Q: Which surface of the target, a YcfA family protein, does this nanobody cover?

Target: MVTRDFSGYDVMKVLVNKGNFERTRVRGDHVRLEWVHPDGSDVETRHVTVPLHDRVRVGTLRQIAENAGAKEFDAFCRWVDRNR

Starting nanobody: ELQLVESGGGLVQAGGSLTVSCAASGRTIRNYYMAWSRQAPGKERELVAGIYSSGSTNYADTVKGRFTISRDNAKNTLYLQMNSLKPEDTAMYYCAASTGLSEELFSESYYWGQGTQVTVSG

In silico complex, binder last:
């Protein structure tokens, strides 16, 4: 069974602390995160926007997982749950 | 191309301490997940410790409390401080750098060093 019930803070914290994302900007109740491929930004860059709500809607969570580069949504959720 | 060269291995008595180092060249290590793995004869490599670009760390249960991973981005060097060494810590120690987010997100490639031998007697 895989929980999908996360706060935006949970998701942001795991992406920054265990996913090598950096916070680049906060606008209102959203944070923008960036991951730059360590071999160089011309190789690949990923951008994720995380709403800092008490609960992230599942559709938004799916978009976050896809933009972060996760191949499977349930794997992303397990990873966040283990590392929050 | 990122290259990794380990050093500092040697023979140490049980209960002793040793620091191994991993000098990186070709690229800065700042944005990599960096790790130490070890391999004893006849066994598979196992993760010992890792450090994310954020500074967050993880450790194998068998070394927790005894080993400390750290990185110095200015010197482009990864360290493993090993205290309270036991004979079962005897292994070839390898420095590694991941180009992916983490192993768990299925986007991974690794650079590996050649290893440095740590032998714990007694």
């Amino acid at each position: 069974m895989v929980t999908r019930d996360f706060s935006g803070y949970d998701v942001m914290k795991v992406l920054v602390n265990k996913g090598n994302f950096e916070r680049t900007r906060v606008r209102g109740d959203h944070v923008r995160l960036e991951w730059v491929h360590p071999d160089g930004s011309d190789v690949e860059t990923r951008h994720v926007t995380v709403p800092l709500h008490d609960r992230v809607r599942v559709g938004t969570l799916r978009q976050i997982a896809e933009n972060a580069g996760a191949k499977e949504f349930d794997a992303f959720c397990r990873w966040v749950d283990r590392n929050r | 191309e990122l290259q990794l060269v380990e050093s500092g291995g040697g023979l140490v008595q049980a209960g002793g301490s040793l620091t191994v180092s991993c000098a990186a060249s070709g690229r800065t290590i700042r944005n990599y997940y960096m790790a130490w793995s070890r391999q004893a004869p006849g066994k598979e490599r196992e993760l010992v410790a890792g450090i994310y670009s954020s500074g967050s760390t993880n450790y194998a249960d068998t070394v927790k409390g005894r080993f400390t991973i750290s990185r110095d981005n200015a010197k482009n060097t990864l360290y493993l401080q090993m205290n309270s060494l036991k004979p079962e810590d005897t292994a070839m120690y390898y420095c590694a750098a991941s180009t992916g987010l983490s192993e768990e997100l299925f986007s991974e490639s690794y650079y590996w060093g050649q290893g440095t031998q740590v032998t714990v007697s007694g």

A: It covers the target's N17 to N20 stretch, its H37 to D39 loop, and a patch around A70 and W79. The structures are computed and every binding effect is a prediction, with nothing measured. Numbering is sequential along each chain, and all mutations are in the nanobody.

Q: Does predicted binding rise after Y111→D?

A: No, it falls sharply. In CDR3, Y111 hydrogen-bonds to target D39. The variant has no reliable pose, but aspartate plausibly replaces that bond with charge repulsion.

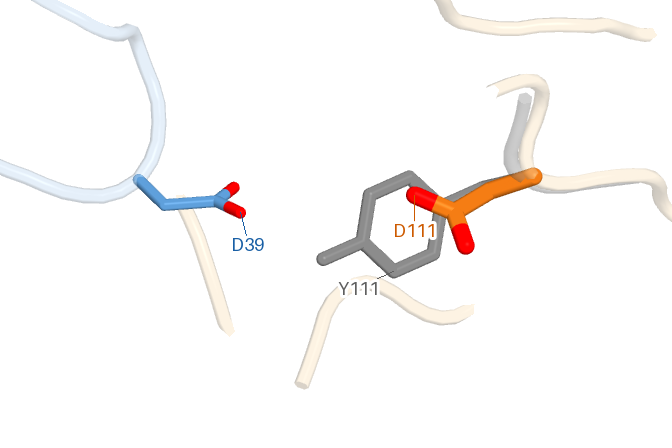
Y111→D overlaid on the earlier pose by target D39, with the old side chain gray, the new orange and target residues blue. Each close-up shows one of several predicted models, with close polar atoms joined by dashes; only those that persist from model to model count as bonds in the text.

Q: Tell me what Y32→F + F106→K does to affinity.

A: Lowers it greatly in the prediction, leaving no trustworthy placement. Y32 in CDR1 rests on target P38 and hydrogen-bonds to D39, while F106 in CDR3 grazes target K71. Losing the tyrosine hydroxyl may matter, though neither mutation is isolated.

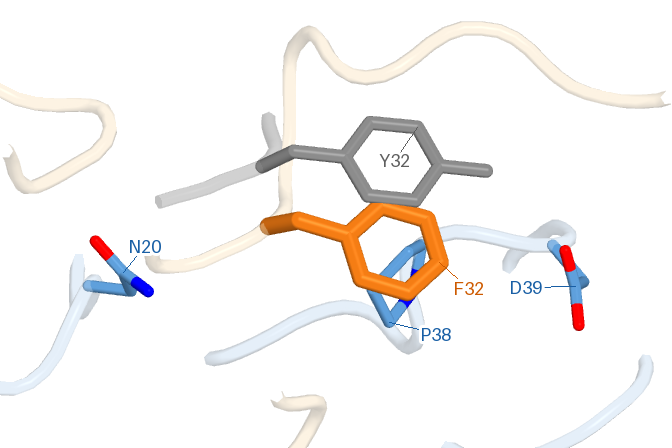
Y32→F with target N20, P38 and D39.

Q: Any binding penalty from Y32→F + T57→R?

A: Yes, a large predicted penalty, again without a dependable pose. T57 in CDR2 has no stable contact to lose, so suspicion falls on the shared Y32→F.

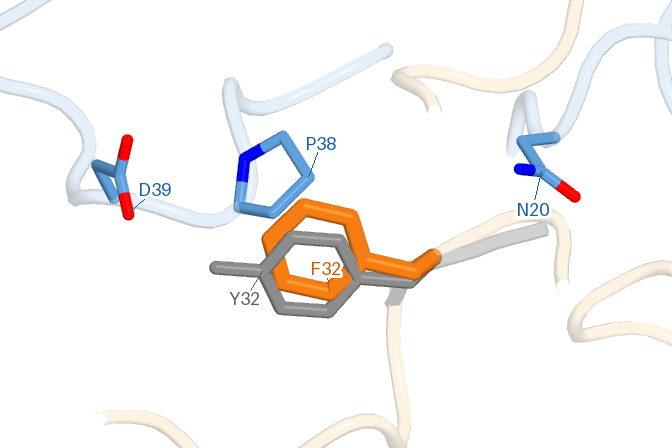
Y32→F beside target N20, P38 and D39.

Q: Is the S54→H variant predicted to bind more strongly?

A: No, it appears to bind far more weakly. S54 in CDR2 sits against target N17 and hydrogen-bonds to its backbone. Histidine may be too bulky, though its placement is uncertain.

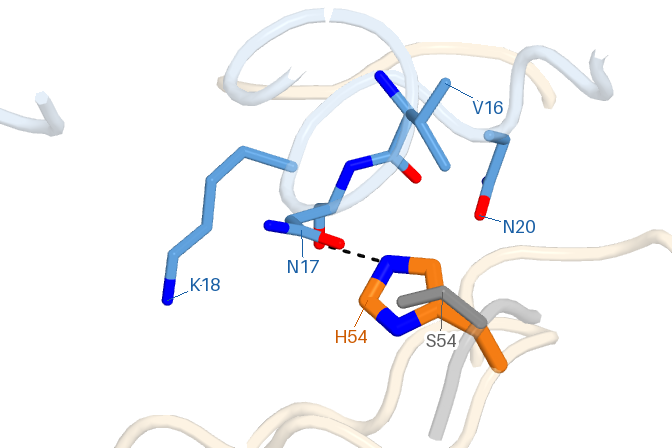
S54→H with target V16, N17, K18 and N20.

Q: Does binding rise after L101→I?

A: Yes, predicted binding rises greatly, making this the current lead. This CDR3 residue moves from target G19 to W79, and nanobody L105 gains contact with target A75. An aromatic ring probably offers better hydrophobic packing than glycine does.

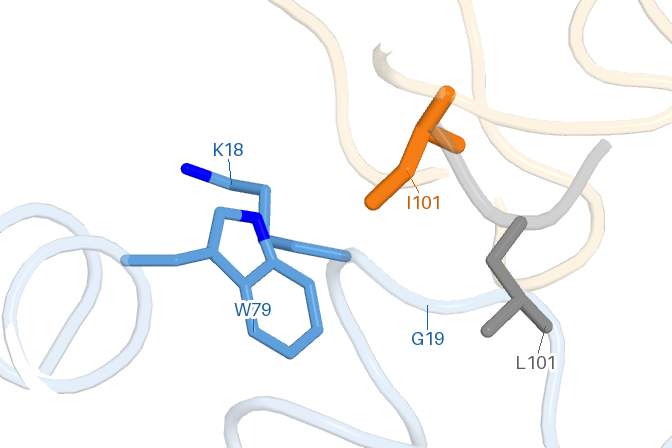
L101→I with target K18, G19 and W79, the old binder overlaid on the new pose.

Q: What does S53→P + T99→Y do to the current lead's affinity?

A: Lowers it steeply in the model, with no credible pose. S53 in CDR2 hydrogen-bonds to target N20 through backbone and side chain, and T99 in CDR3 touches target H37. Proline lacks both the amide hydrogen and the hydroxyl, and tyrosine may crowd the target loop; either could be responsible.

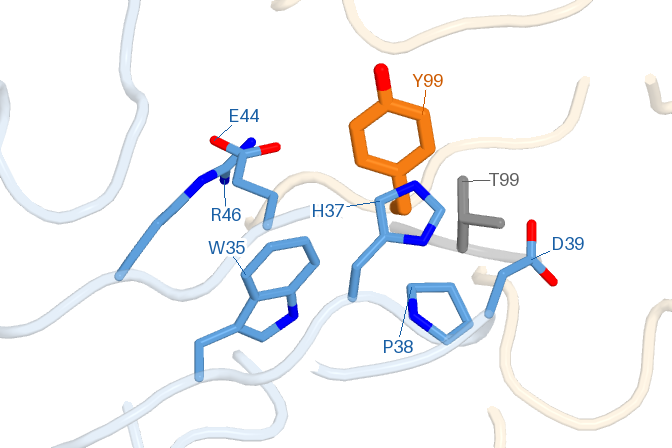
T99→Y with target W35, H37, P38, D39, E44 and R46.

Q: Any penalty from F106→Y + S107→T?

A: None; it's a predicted bonus, and this becomes the current lead. Residue 106 shifts from target A68, G69, A70 and W79 to R46, while 107 still skims target K71. Nanobody E104 gains a salt bridge to target R82, so CDR3 may settle better overall.

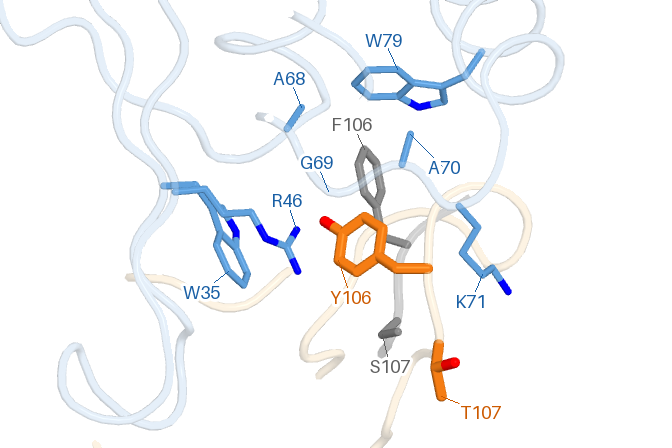
F106→Y + S107→T with target W35, R46, A68 to K71, and W79.

Q: Is Y32→W + Y52→W predicted to bind more strongly?

A: No, far more weakly, with no reliable arrangement. Y32 hydrogen-bonds to target D39 and the P38 backbone, and Y52 in CDR2 lies against target K18. The larger rings may fit poorly at either site.

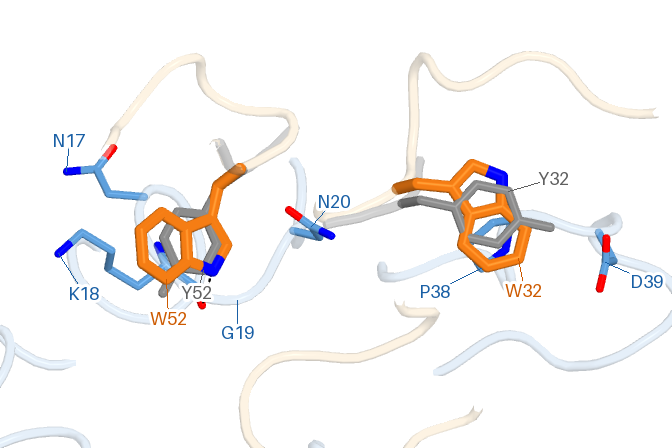
Y32→W + Y52→W with target N17 to N20, P38 and D39.

Q: Determine whether binding rises after N31→R + S109→K.

A: Yes, it rises in the prediction, and both join the current lead. R31 in CDR1 keeps its backbone bond to target N20 and adds V36 to its P38 contact. In CDR3, previously unengaged 109 now brushes target D39, and T99 gains target P38. Longer reach and positive charge near an acidic loop may both help.

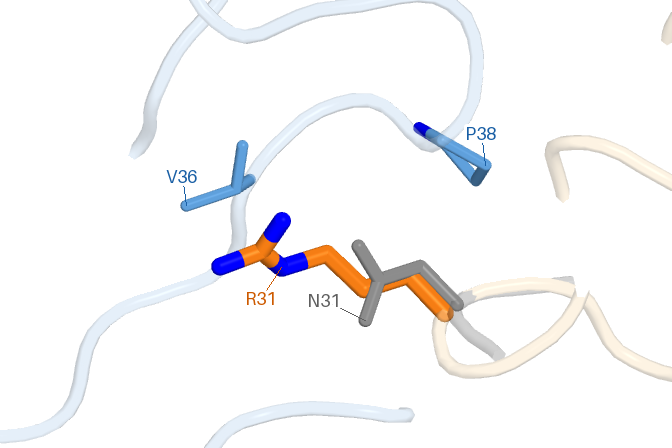
N31→R with target V36 and P38.

Q: Tell me what Y33→W + S56→K does to affinity.

A: Lowers it, as modelled. Residue 33 in CDR1 only grazes target N20 either way. In CDR2, K56 touches target N17 but loses serine's hydrogen bond to that backbone, which may be the cost.

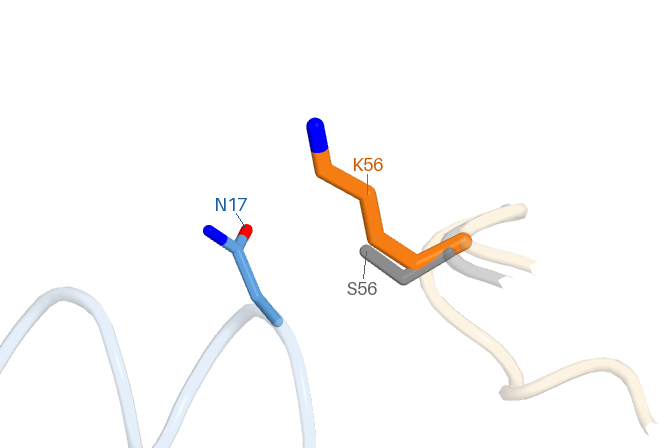
S56→K with target N17.

Q: Any penalty from Y33→L?

A: None predicted, and no bonus either, so the current lead stands. Leucine, like tyrosine, hardly reaches target N20.

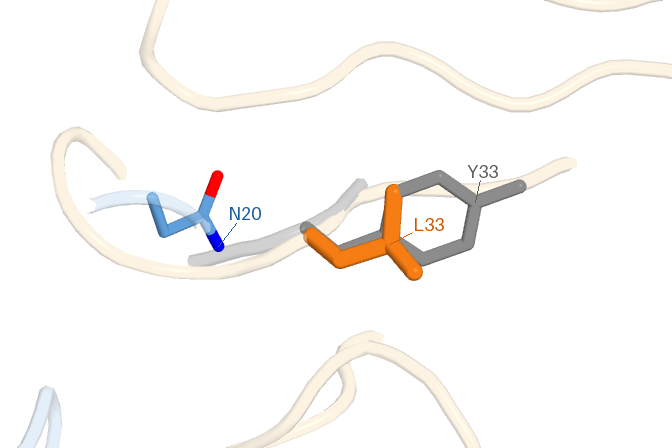
Y33→L with target N20.

Q: Is T99→V + Y106→P predicted to bind more strongly?

A: No, it appears weaker. In the current lead, Y106 contacts target R46, G69 and A70 and hydrogen-bonds to the A68 backbone. Proline loses all this, and nanobody L105 leaves target A75 and F76. That apparently outweighs the gains, including V99 touching target W35 and a salt bridge from K109 to target D39.

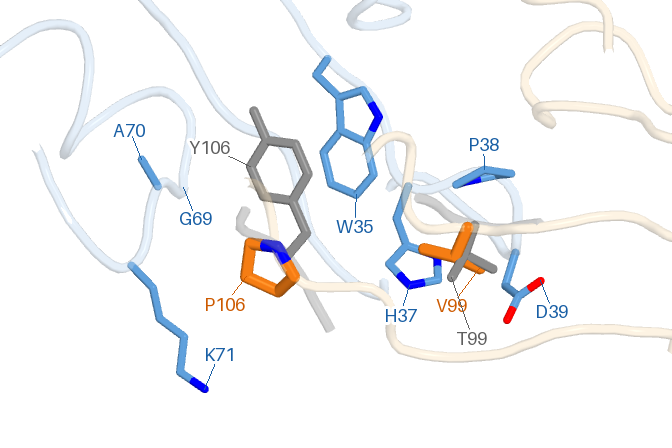
T99→V + Y106→P with target W35, H37 to D39, and G69 to K71.

Q: Does binding rise after L105→M + T107→D?

A: No, it stays flat in the prediction, and neither is kept. D107 forms a salt bridge with target K71. M105 retains target F76 and W79 and trades A75 for A70, but loses leucine's backbone bond to K71. These effects may cancel.

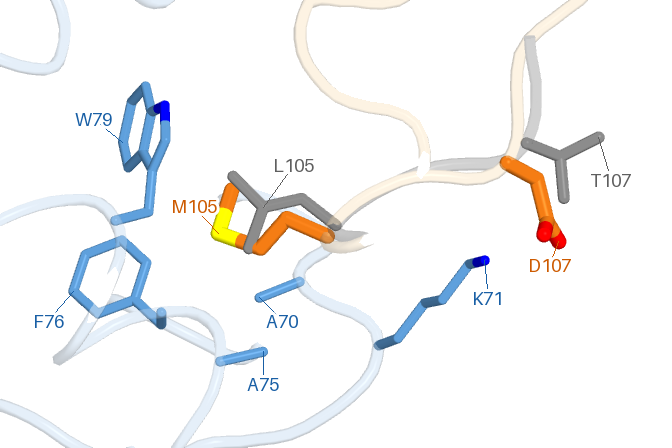
L105→M + T107→D with target A70, K71, A75, F76 and W79.

Q: What does S54→E + S56→R do to affinity?

A: Lowers computed affinity greatly. Both serines' bonds to the target N17 backbone disappear. R56 still touches that residue and E54 forms a salt bridge with target R23, but nanobody S53 loses its packing on target N20. The new contacts seem a poor substitute for CDR2's close fit.

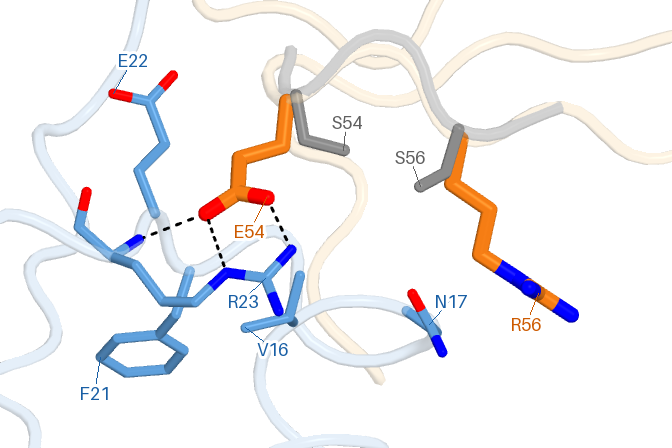
S54→E + S56→R with target V16, N17, F21, E22 and R23, the old binder overlaid on the new pose.

Q: Any penalty from R27→K + S54→R?

A: Yes, a heavy predicted one. In CDR1, K27 trades arginine's salt bridge with target D39 for a bond to its backbone. R54 leaves target N17 for V16 and nears the like charge of target R23. Both mutations could hurt.

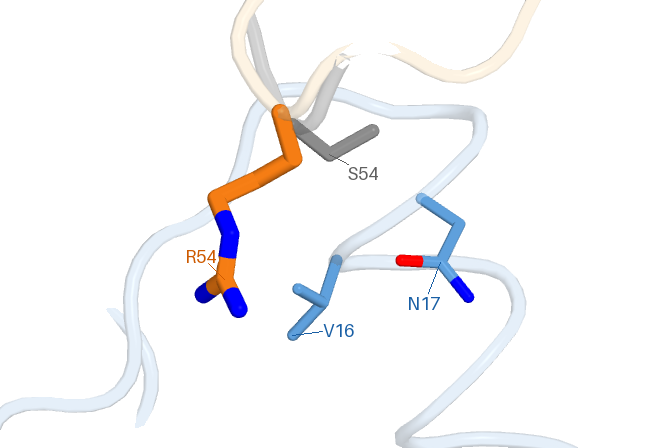
S54→R with target V16 and N17.

Q: Is E103→D predicted to bind more strongly?

A: No, it appears comparable and is not kept. E103 in CDR3 only skims target K71, so the shorter aspartate has little to lose.

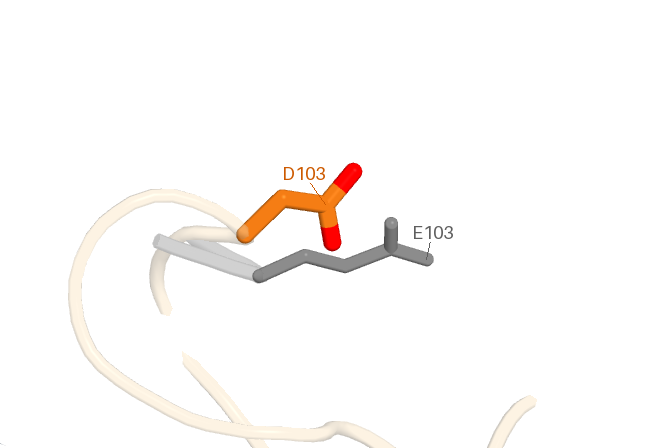
E103→D, with no target residue close enough to draw.

Q: Does binding rise after Y106→E + T107→S?

A: No, predicted binding stays flat, and the current lead remains. A salt bridge from E106 to target R46 may offset the lost tyrosine contacts. Residue 107 still just brushes target K71.

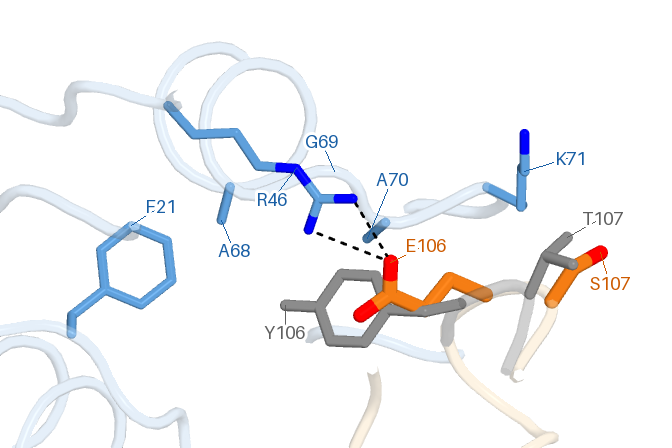
Y106→E + T107→S with target F21, R46 and A68 to K71.

Q: Tell me what Y32→K does to affinity.

A: Lowers it severely in the prediction, leaving no convincing pose. Positive charge near target D39 apparently cannot replace tyrosine's hydrogen bonds and its ring against target P38.

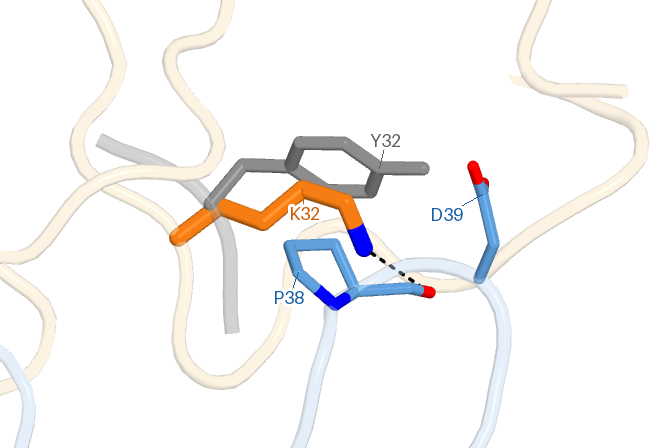
Y32→K with target P38 and D39.

Q: Any penalty from Y33→E + S54→R?

A: Yes, a large one is predicted, and the pose is unresolved. Y33 scarcely meets target N20, whereas S54 bonds to the target N17 backbone. Earlier designs implicate position 54, though the glutamate may contribute.

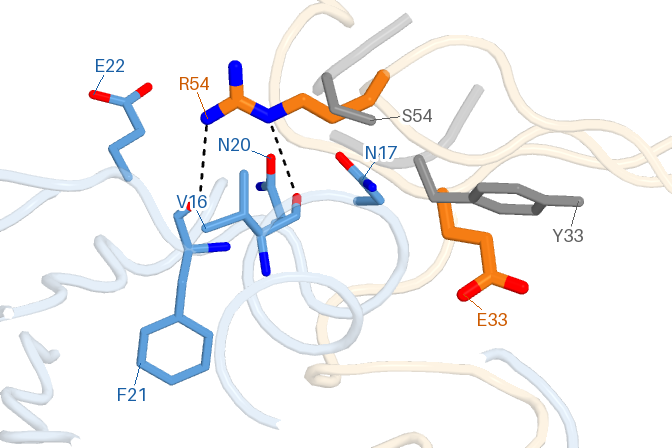
Y33→E + S54→R with target V16, N17, N20, F21 and E22.

Q: Which design comes out best overall?

A: The one carrying N31→R + L101→I + F106→Y + S107→T + S109→K. It is predicted to bind far better than the start, with a confidently modelled interface.

Final nanobody: ELQLVESGGGLVQAGGSLTVSCAASGRTIRRYYMAWSRQAPGKERELVAGIYSSGSTNYADTVKGRFTISRDNAKNTLYLQMNSLKPEDTAMYYCAASTGISEELYTEKYYWGQGTQVTVSG

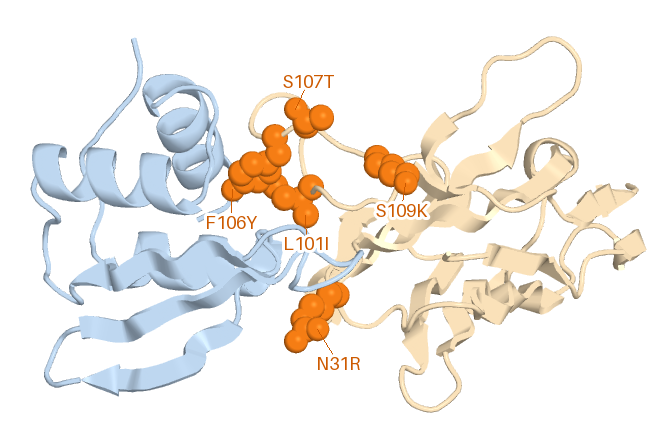
The final complex, with the target pale blue, the binder pale orange and side chains that differ from the start as orange spheres.

Q: What does this target want from a binder?

A: The predictions favor tyrosines at nanobody positions 32 and 111, hydrogen-bonding to target D39, with R27 supplying a salt bridge. Nearby, R31 and K109 are favored as a pair. Against target N17 and N20, they favor small hydrogen-bonding serines at 53, 54 and 56, with the clearest evidence at 54.

In CDR3, they favor isoleucine at 101 and a hydrophobic residue at 105 against target W79. Position 106 does best reaching target R46, through tyrosine or apparently glutamate. Nanobody positions 33 and 103 tolerate leucine and aspartate respectively, without gain. The predictions argue against larger residues at 54, replacing Y32, aspartate at 111 and, less certainly, proline at 53 or 106.